# Reading a nanobody interface on a bacterial cupin

The target is a bacterial cupin domain-containing protein, and the binder is a nanobody (VHH) of 119 residues.

Target sequence: MDEDVKIVPKGWGEERWLHNDEMYCGKLLIVLKDKNCSLHYHKLKTETFYIAKGHLRMEMCDLEHAQQEPPQIQEVFDMKEGDCILLTPGMVHRFTGIADETHIMEFSTQHFDEDSYRIVKGS

Starting nanobody: QVQLQESGGGLVQAGGSLRLSCAASGITIRYGFLAWYRQTPGKQRERIAIILNNGKTNYVDSVKGRFTISRDDAKNTMYLQMNSLIPEDTAVYYCNLLGSSRGLFASFWGRGTQVTVSS

Co-folded model of the target and the binder:
């Protein structure tokens, strides 16, 4: 049996789901230049982003700042190849592609679509 | 109860050095992001240094090369080494933690410590 990679198109690129069960989740995120995901958080998921290729900008805040109008970003930082970051439940974040194509390896606990709480829509 | 406590501030002559400490209780700093901010009267707090949970650091240009942020996760404490101080560094310095406590990700602040740099 081969492992069929599930491809999920996004406005900012695509997700390639490598694995997702009650034990863990693995995804490859492909982010196009100047495209961003939603500003969002999870209540259950703990995840690690590893930049395998390219250049990514991260915006982050806590939920209190995210609920202001407009949302108030607390931290902005870039991630390049080899950079790795841990994102825990409640960390509100949004990534934006800076390079033409950026590859993020996501390692996480199980993914549930209903565990994504979106504050601002992405590209 | 999450508390952050700064120490190490004080009066120092220009060209001198200080080391600030921020000890956390009621929360582990290991998985959080830690930053130093400073504030002069009548101005908004300015983030001058940040250290991520992966150890990567960033500084504003005005302190780059003079200040060094570090973390000791085992002691649940972060530090700011401040060298070559100038009078423009005079401010109240605050430590900040973006981290989780009991499943809630939030921003936690210390009470601040005064640093005064005399000519």

The site spans target strands carrying M60, E75, F77, D83 and C84 to L86, loops carrying D62 and T88 to M91, and a helix carrying E64. It mixes hydrophobic side chains with acidic ones. Numbering runs sequentially along each chain, without an antibody scheme. All structures and binding effects here are computed, not measured.

## N53R and L98D

Q: What happens when the binder gains opposite charges, N53R in CDR2 and L98D in CDR3?

A: The pair is predicted to destabilize the complex. Neither the start nor this variant docks reliably, so contacts cannot explain why. The start remains the working design.

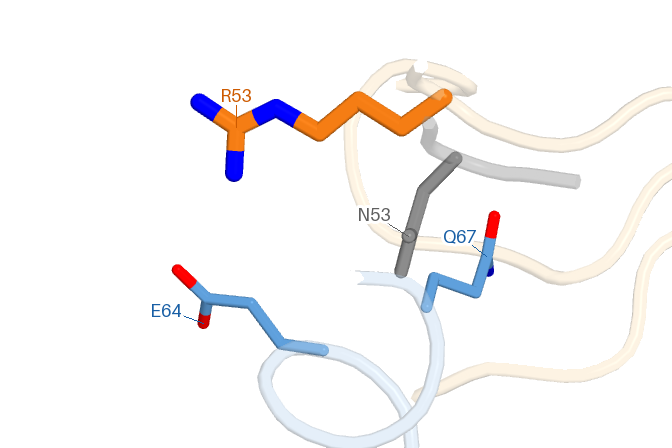
N53R near target E64 and Q67, with the old binder laid onto the new pose (old side chain gray, new orange, target residues blue). In every panel, a dashed line is a polar contact in that particular model; the text follows the consensus of the predictions, so the two can differ.

## S100L

Q: How does S100L, a hydrophobic substitution in CDR3, fare?

A: The variant is predicted to bind more weakly and is dropped. Its placement is uncertain before and after, leaving no contacts to interpret.

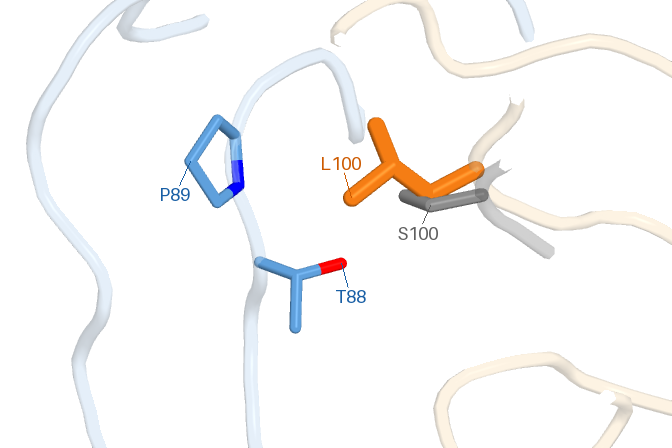
S100L beside target T88 and P89.

## N54G

Q: What if N54G removes a side chain from CDR2?

A: Tighter binding is predicted, and this becomes the working design. The nanobody now adopts a defined pose, with G54 just grazing target C84. Glycine contributes little contact, so it may help by removing an awkward polar group or freeing the backbone.

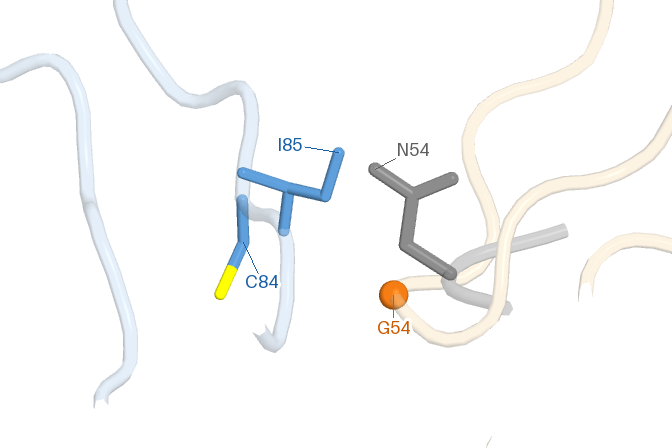
N54G beside target C84 and I85.

## F105Y

Q: What does the extra hydroxyl of F105Y do in CDR3?

A: It is predicted to destabilize the complex, so F105 stays. Phenylalanine rests against target C61, D62 and M91. Tyrosine trades C61 for G90, while binder L98 loses target E75. The hydroxyl may push the ring out of its preferred seat.

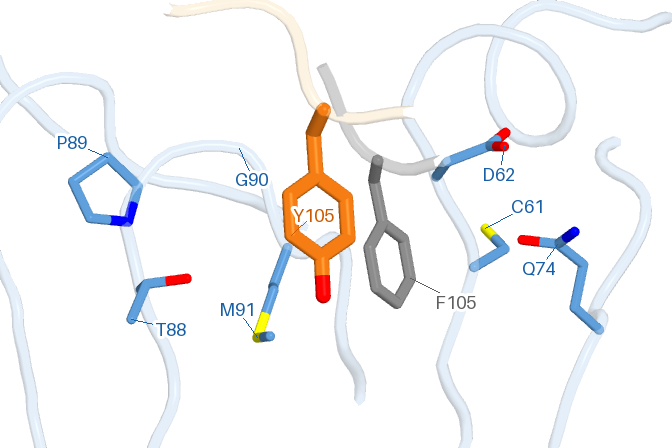
F105Y among target C61, D62, G90 and M91.

## N53I and F105Q

Q: Suppose N53I makes one position hydrophobic while F105Q makes another polar?

A: Predicted binding is far weaker, and neither is kept. Binder N53 lay against target L86 and hydrogen-bonded to its backbone, a bond the isoleucine side chain cannot make. Glutamine removes the ring at 105. The pose becomes uncertain, and either substitution could be responsible.

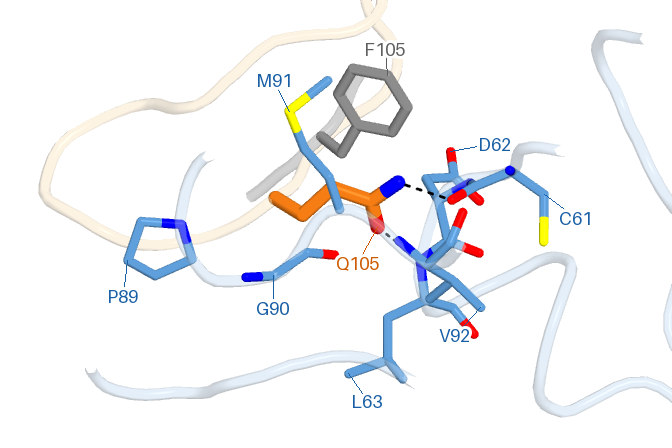
F105Q near target C61, D62 and M91.

## G54L and F105L

Q: What about two leucines, G54L and F105L?

A: Predicted stability is about the same, so the working design stands. L54 reaches target C84, I85 and L86, while L105 exchanges target C61 for G90. Binder R47 gains a hydrogen bond to the target's V76 backbone, and binder I50 leaves target F77. Gains and losses may cancel.

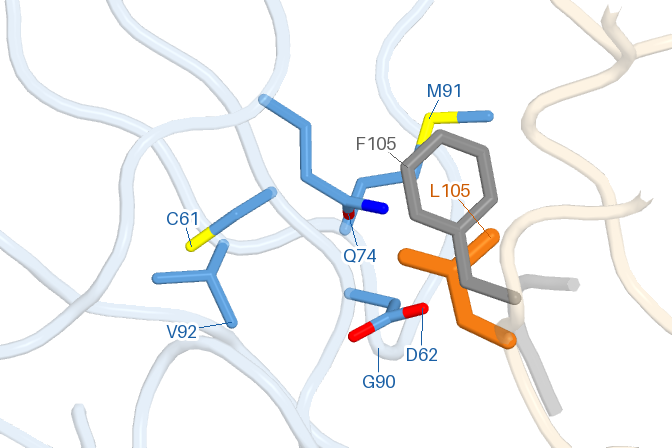
F105L among target C61, D62, G90 and M91.

## S100R

Q: How does the complex respond to a long, charged side chain, S100R?

A: A large destabilization is predicted, and serine stays. S100 hydrogen-bonded to the backbone of target P89, whereas the variant has no dependable placement. Arginine may be too bulky, or its charge unwelcome, beside this loop.

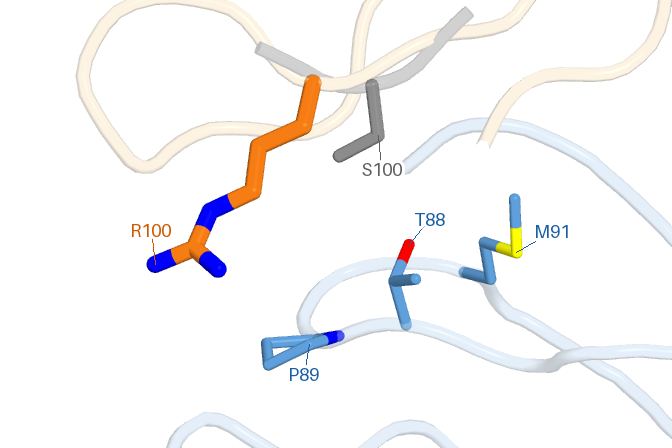
S100R near target T88, P89 and M91.

## L52A

Q: What follows from trimming a CDR2 side chain with L52A?

A: Predicted binding hardly changes, and L52 is retained. Alanine still touches target F77, as leucine did. Binder I50, K56 and N58 gain contacts along target E75 to F77, while binder L98 and F105 lose target E75 and C61, respectively. The interface seems to compensate by shifting.

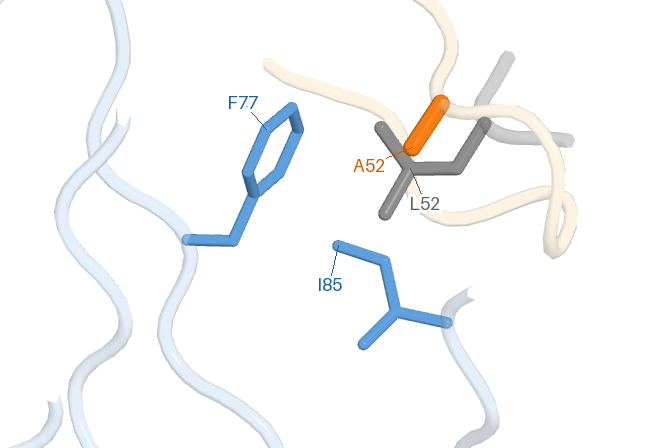
L52A beside target F77 and I85.

## L52F and K56R

Q: And two conservative substitutions, L52F and K56R?

A: This variant is predicted to bind more weakly and is set aside. L52 touched target F77, while K56 formed a salt bridge with target D83 and hydrogen-bonded to the D78 backbone. Now no clear pose emerges. Arginine keeps the charge but may miss that geometry, or the new ring may fit poorly.

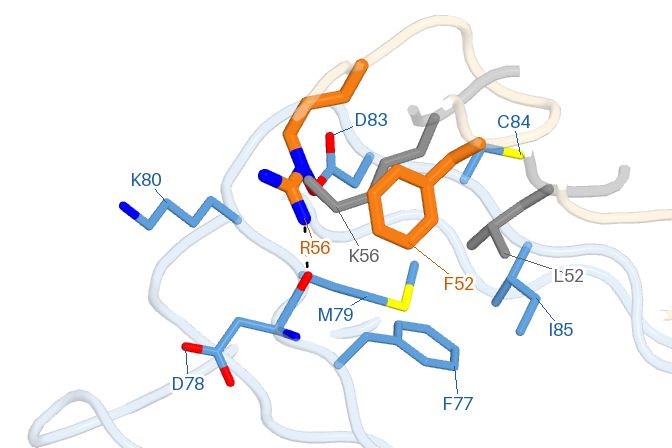
K56R and L52F near target F77, D78, D83 and I85.

## N53K

Q: What does N53K do on its own?

A: It is predicted to destabilize the complex severely, so N53 stays. The defined pose disappears, along with the bond to target L86. Every replacement tried here belongs to a poorer variant, suggesting that a short amide suits this stretch of backbone.

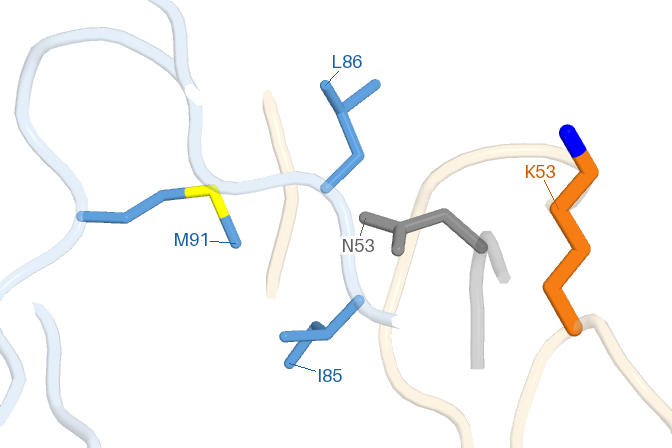
N53K near target I85, L86 and M91.

## L52Y and N58W

Q: What comes of adding aromatics to CDR2 with L52Y and N58W?

A: The pair is predicted to stabilize the complex, and both enter the working design. Y52 keeps leucine's contact with target F77, adds I85 and E75, and hydrogen-bonds to E75. Binder I50 and L98 lose target F77 and E75, respectively. Position 58 makes no lasting contact before or after, so tyrosine is the likelier contributor, though no variant isolates it.

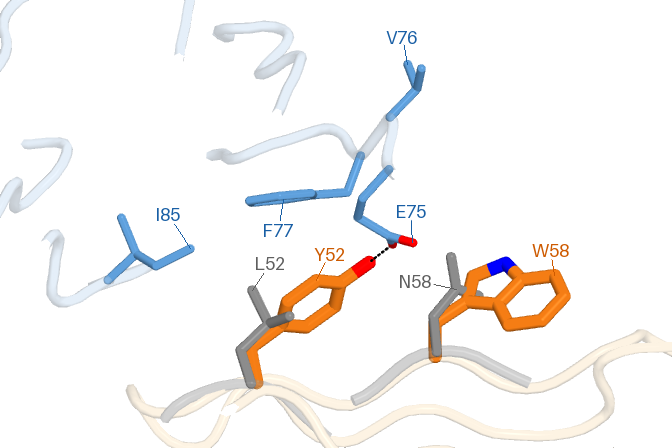
L52Y and N58W with target E75, V76, F77 and I85.

## S100L in a new setting

Q: How does S100L fare in the current working design?

A: This time the variant is predicted to bind more tightly, and it is carried forward. Serine, by now hydrogen-bonded to target T88, gives way to leucine lying against G90. Binder L98 meets target E75, binder L104 meets target E64, and the F105 backbone hydrogen-bonds to target D62. Leucine's benefit probably depends on the CDR2 substitutions positioning the nanobody first.

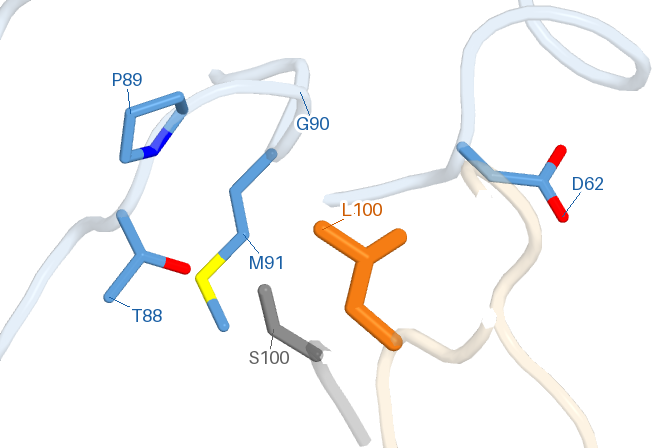
S100L near target D62, T88, P89, G90 and M91.

## G54L

Q: What does G54L do with F105 left in place?

A: It is predicted to stabilize the complex and joins the working design. Glycine only skimmed target C84 and I85, whereas leucine covers both and L86, plausibly burying more hydrophobic surface. At target E75, binder Y52 gains packing as L98 loses it. F105L may have masked this benefit earlier, although other positions have also changed since.

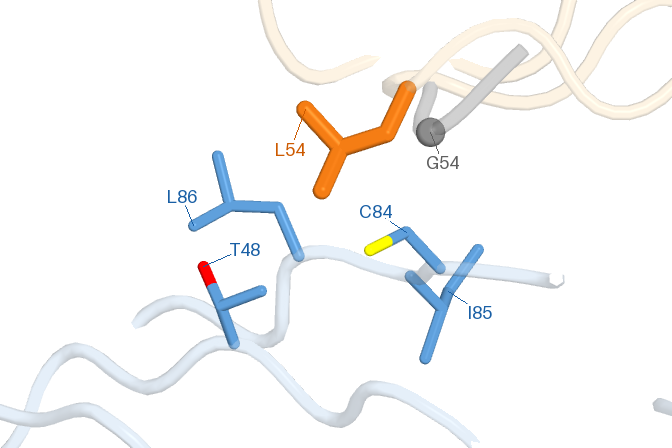
G54L beside target T48, C84, I85 and L86.

## R30S

Q: Does R30S in CDR1 make a difference?

A: Yes, weaker binding is predicted, and R30 stays. Neither residue keeps in touch with the target, so contacts do not explain this. Long-range attraction to the acidic site is one possibility.

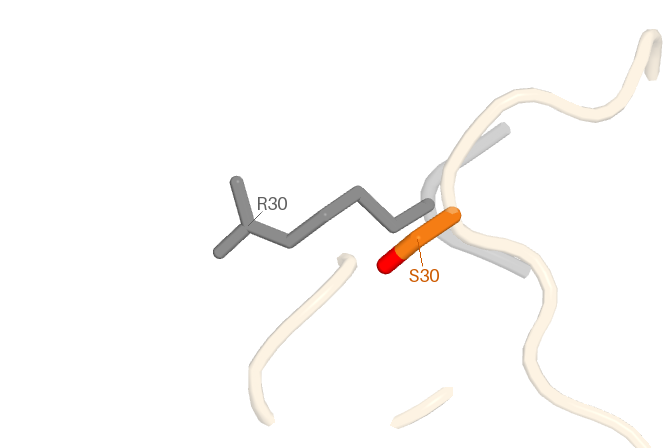
R30S, with no target residue close enough to draw.

## F33N

Q: What if F33N swaps a CDR1 ring for a small amide?

A: The variant is predicted to bind much more weakly and is discarded. F33 sat against target M60, E75 and I85, and without it the docking becomes uncertain. Asparagine is probably too small and polar to cover that patch.

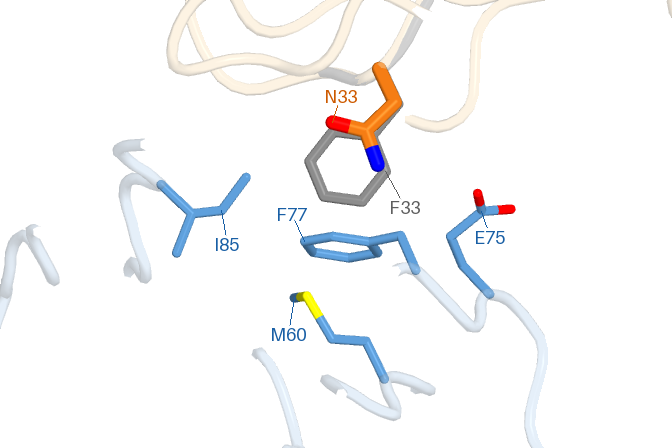
F33N laid onto the earlier design's pose, near target M60, E75, F77 and I85.

## L98Q

Q: What does a polar side chain, L98Q, bring to CDR3?

A: The prediction is a less stable complex, so L98 remains. Leucine only brushed target E75, and glutamine hydrogen-bonds to it. However, binder L100, L104 and F105 lose their packing against target G90, E64 and M60, respectively. The new bond apparently does not repay those losses.

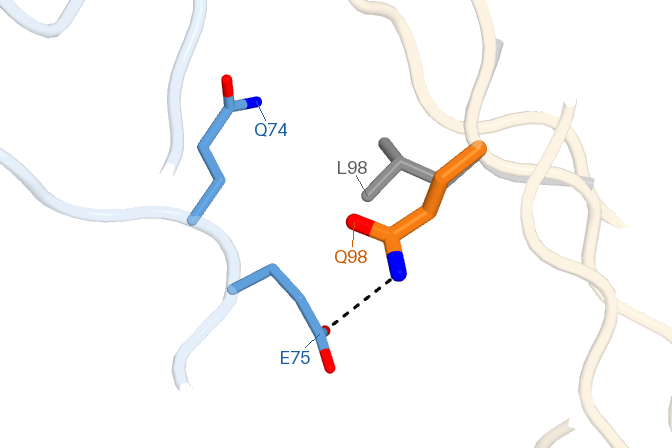
L98Q beside target Q74 and E75.

## What this target wants

The best design overall carries L52Y, N54L, N58W and S100L. It has a well-defined modelled interface and is predicted to bind far more tightly than the start.

Final nanobody: QVQLQESGGGLVQAGGSLRLSCAASGITIRYGFLAWYRQTPGKQRERIAIIYNLGKTWYVDSVKGRFTISRDDAKNTMYLQMNSLIPEDTAVYYCNLLGLSRGLFASFWGRGTQVTVSS

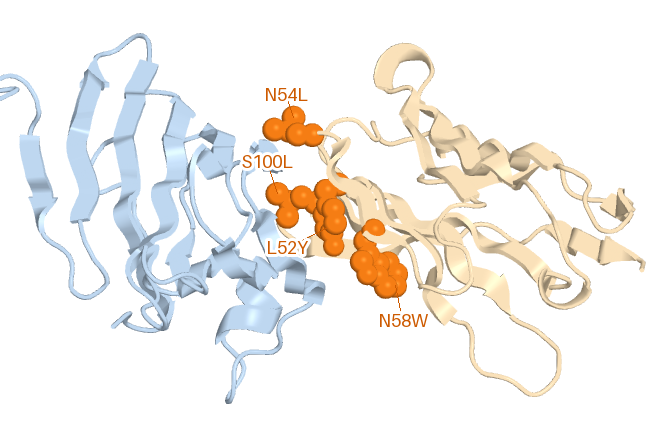
The final complex, with the target pale blue, the binder pale orange and side chains that differ from the start as orange spheres.

The predictions favor hydrophobic cover: binder F33 over target M60 and I85, L54 along C84 to L86, and F105 between M60 to D62 and M91. Binder L100 is favored against target G90, but only with the altered CDR2.

They also favor well-placed polar groups: binder N53 at the target's L86 backbone, K56 at D83 and the D78 backbone, and Y52 and framework R47 at E75. Of these, only N53 is tested alone, and Y52 arrives together with W58.

The predictions argue against long, positive side chains at binder 53 or 100, more polar replacements at 33, 98 or 105, and serine in place of R30. They favor a new hydrogen bond only when the surrounding packing largely survives it.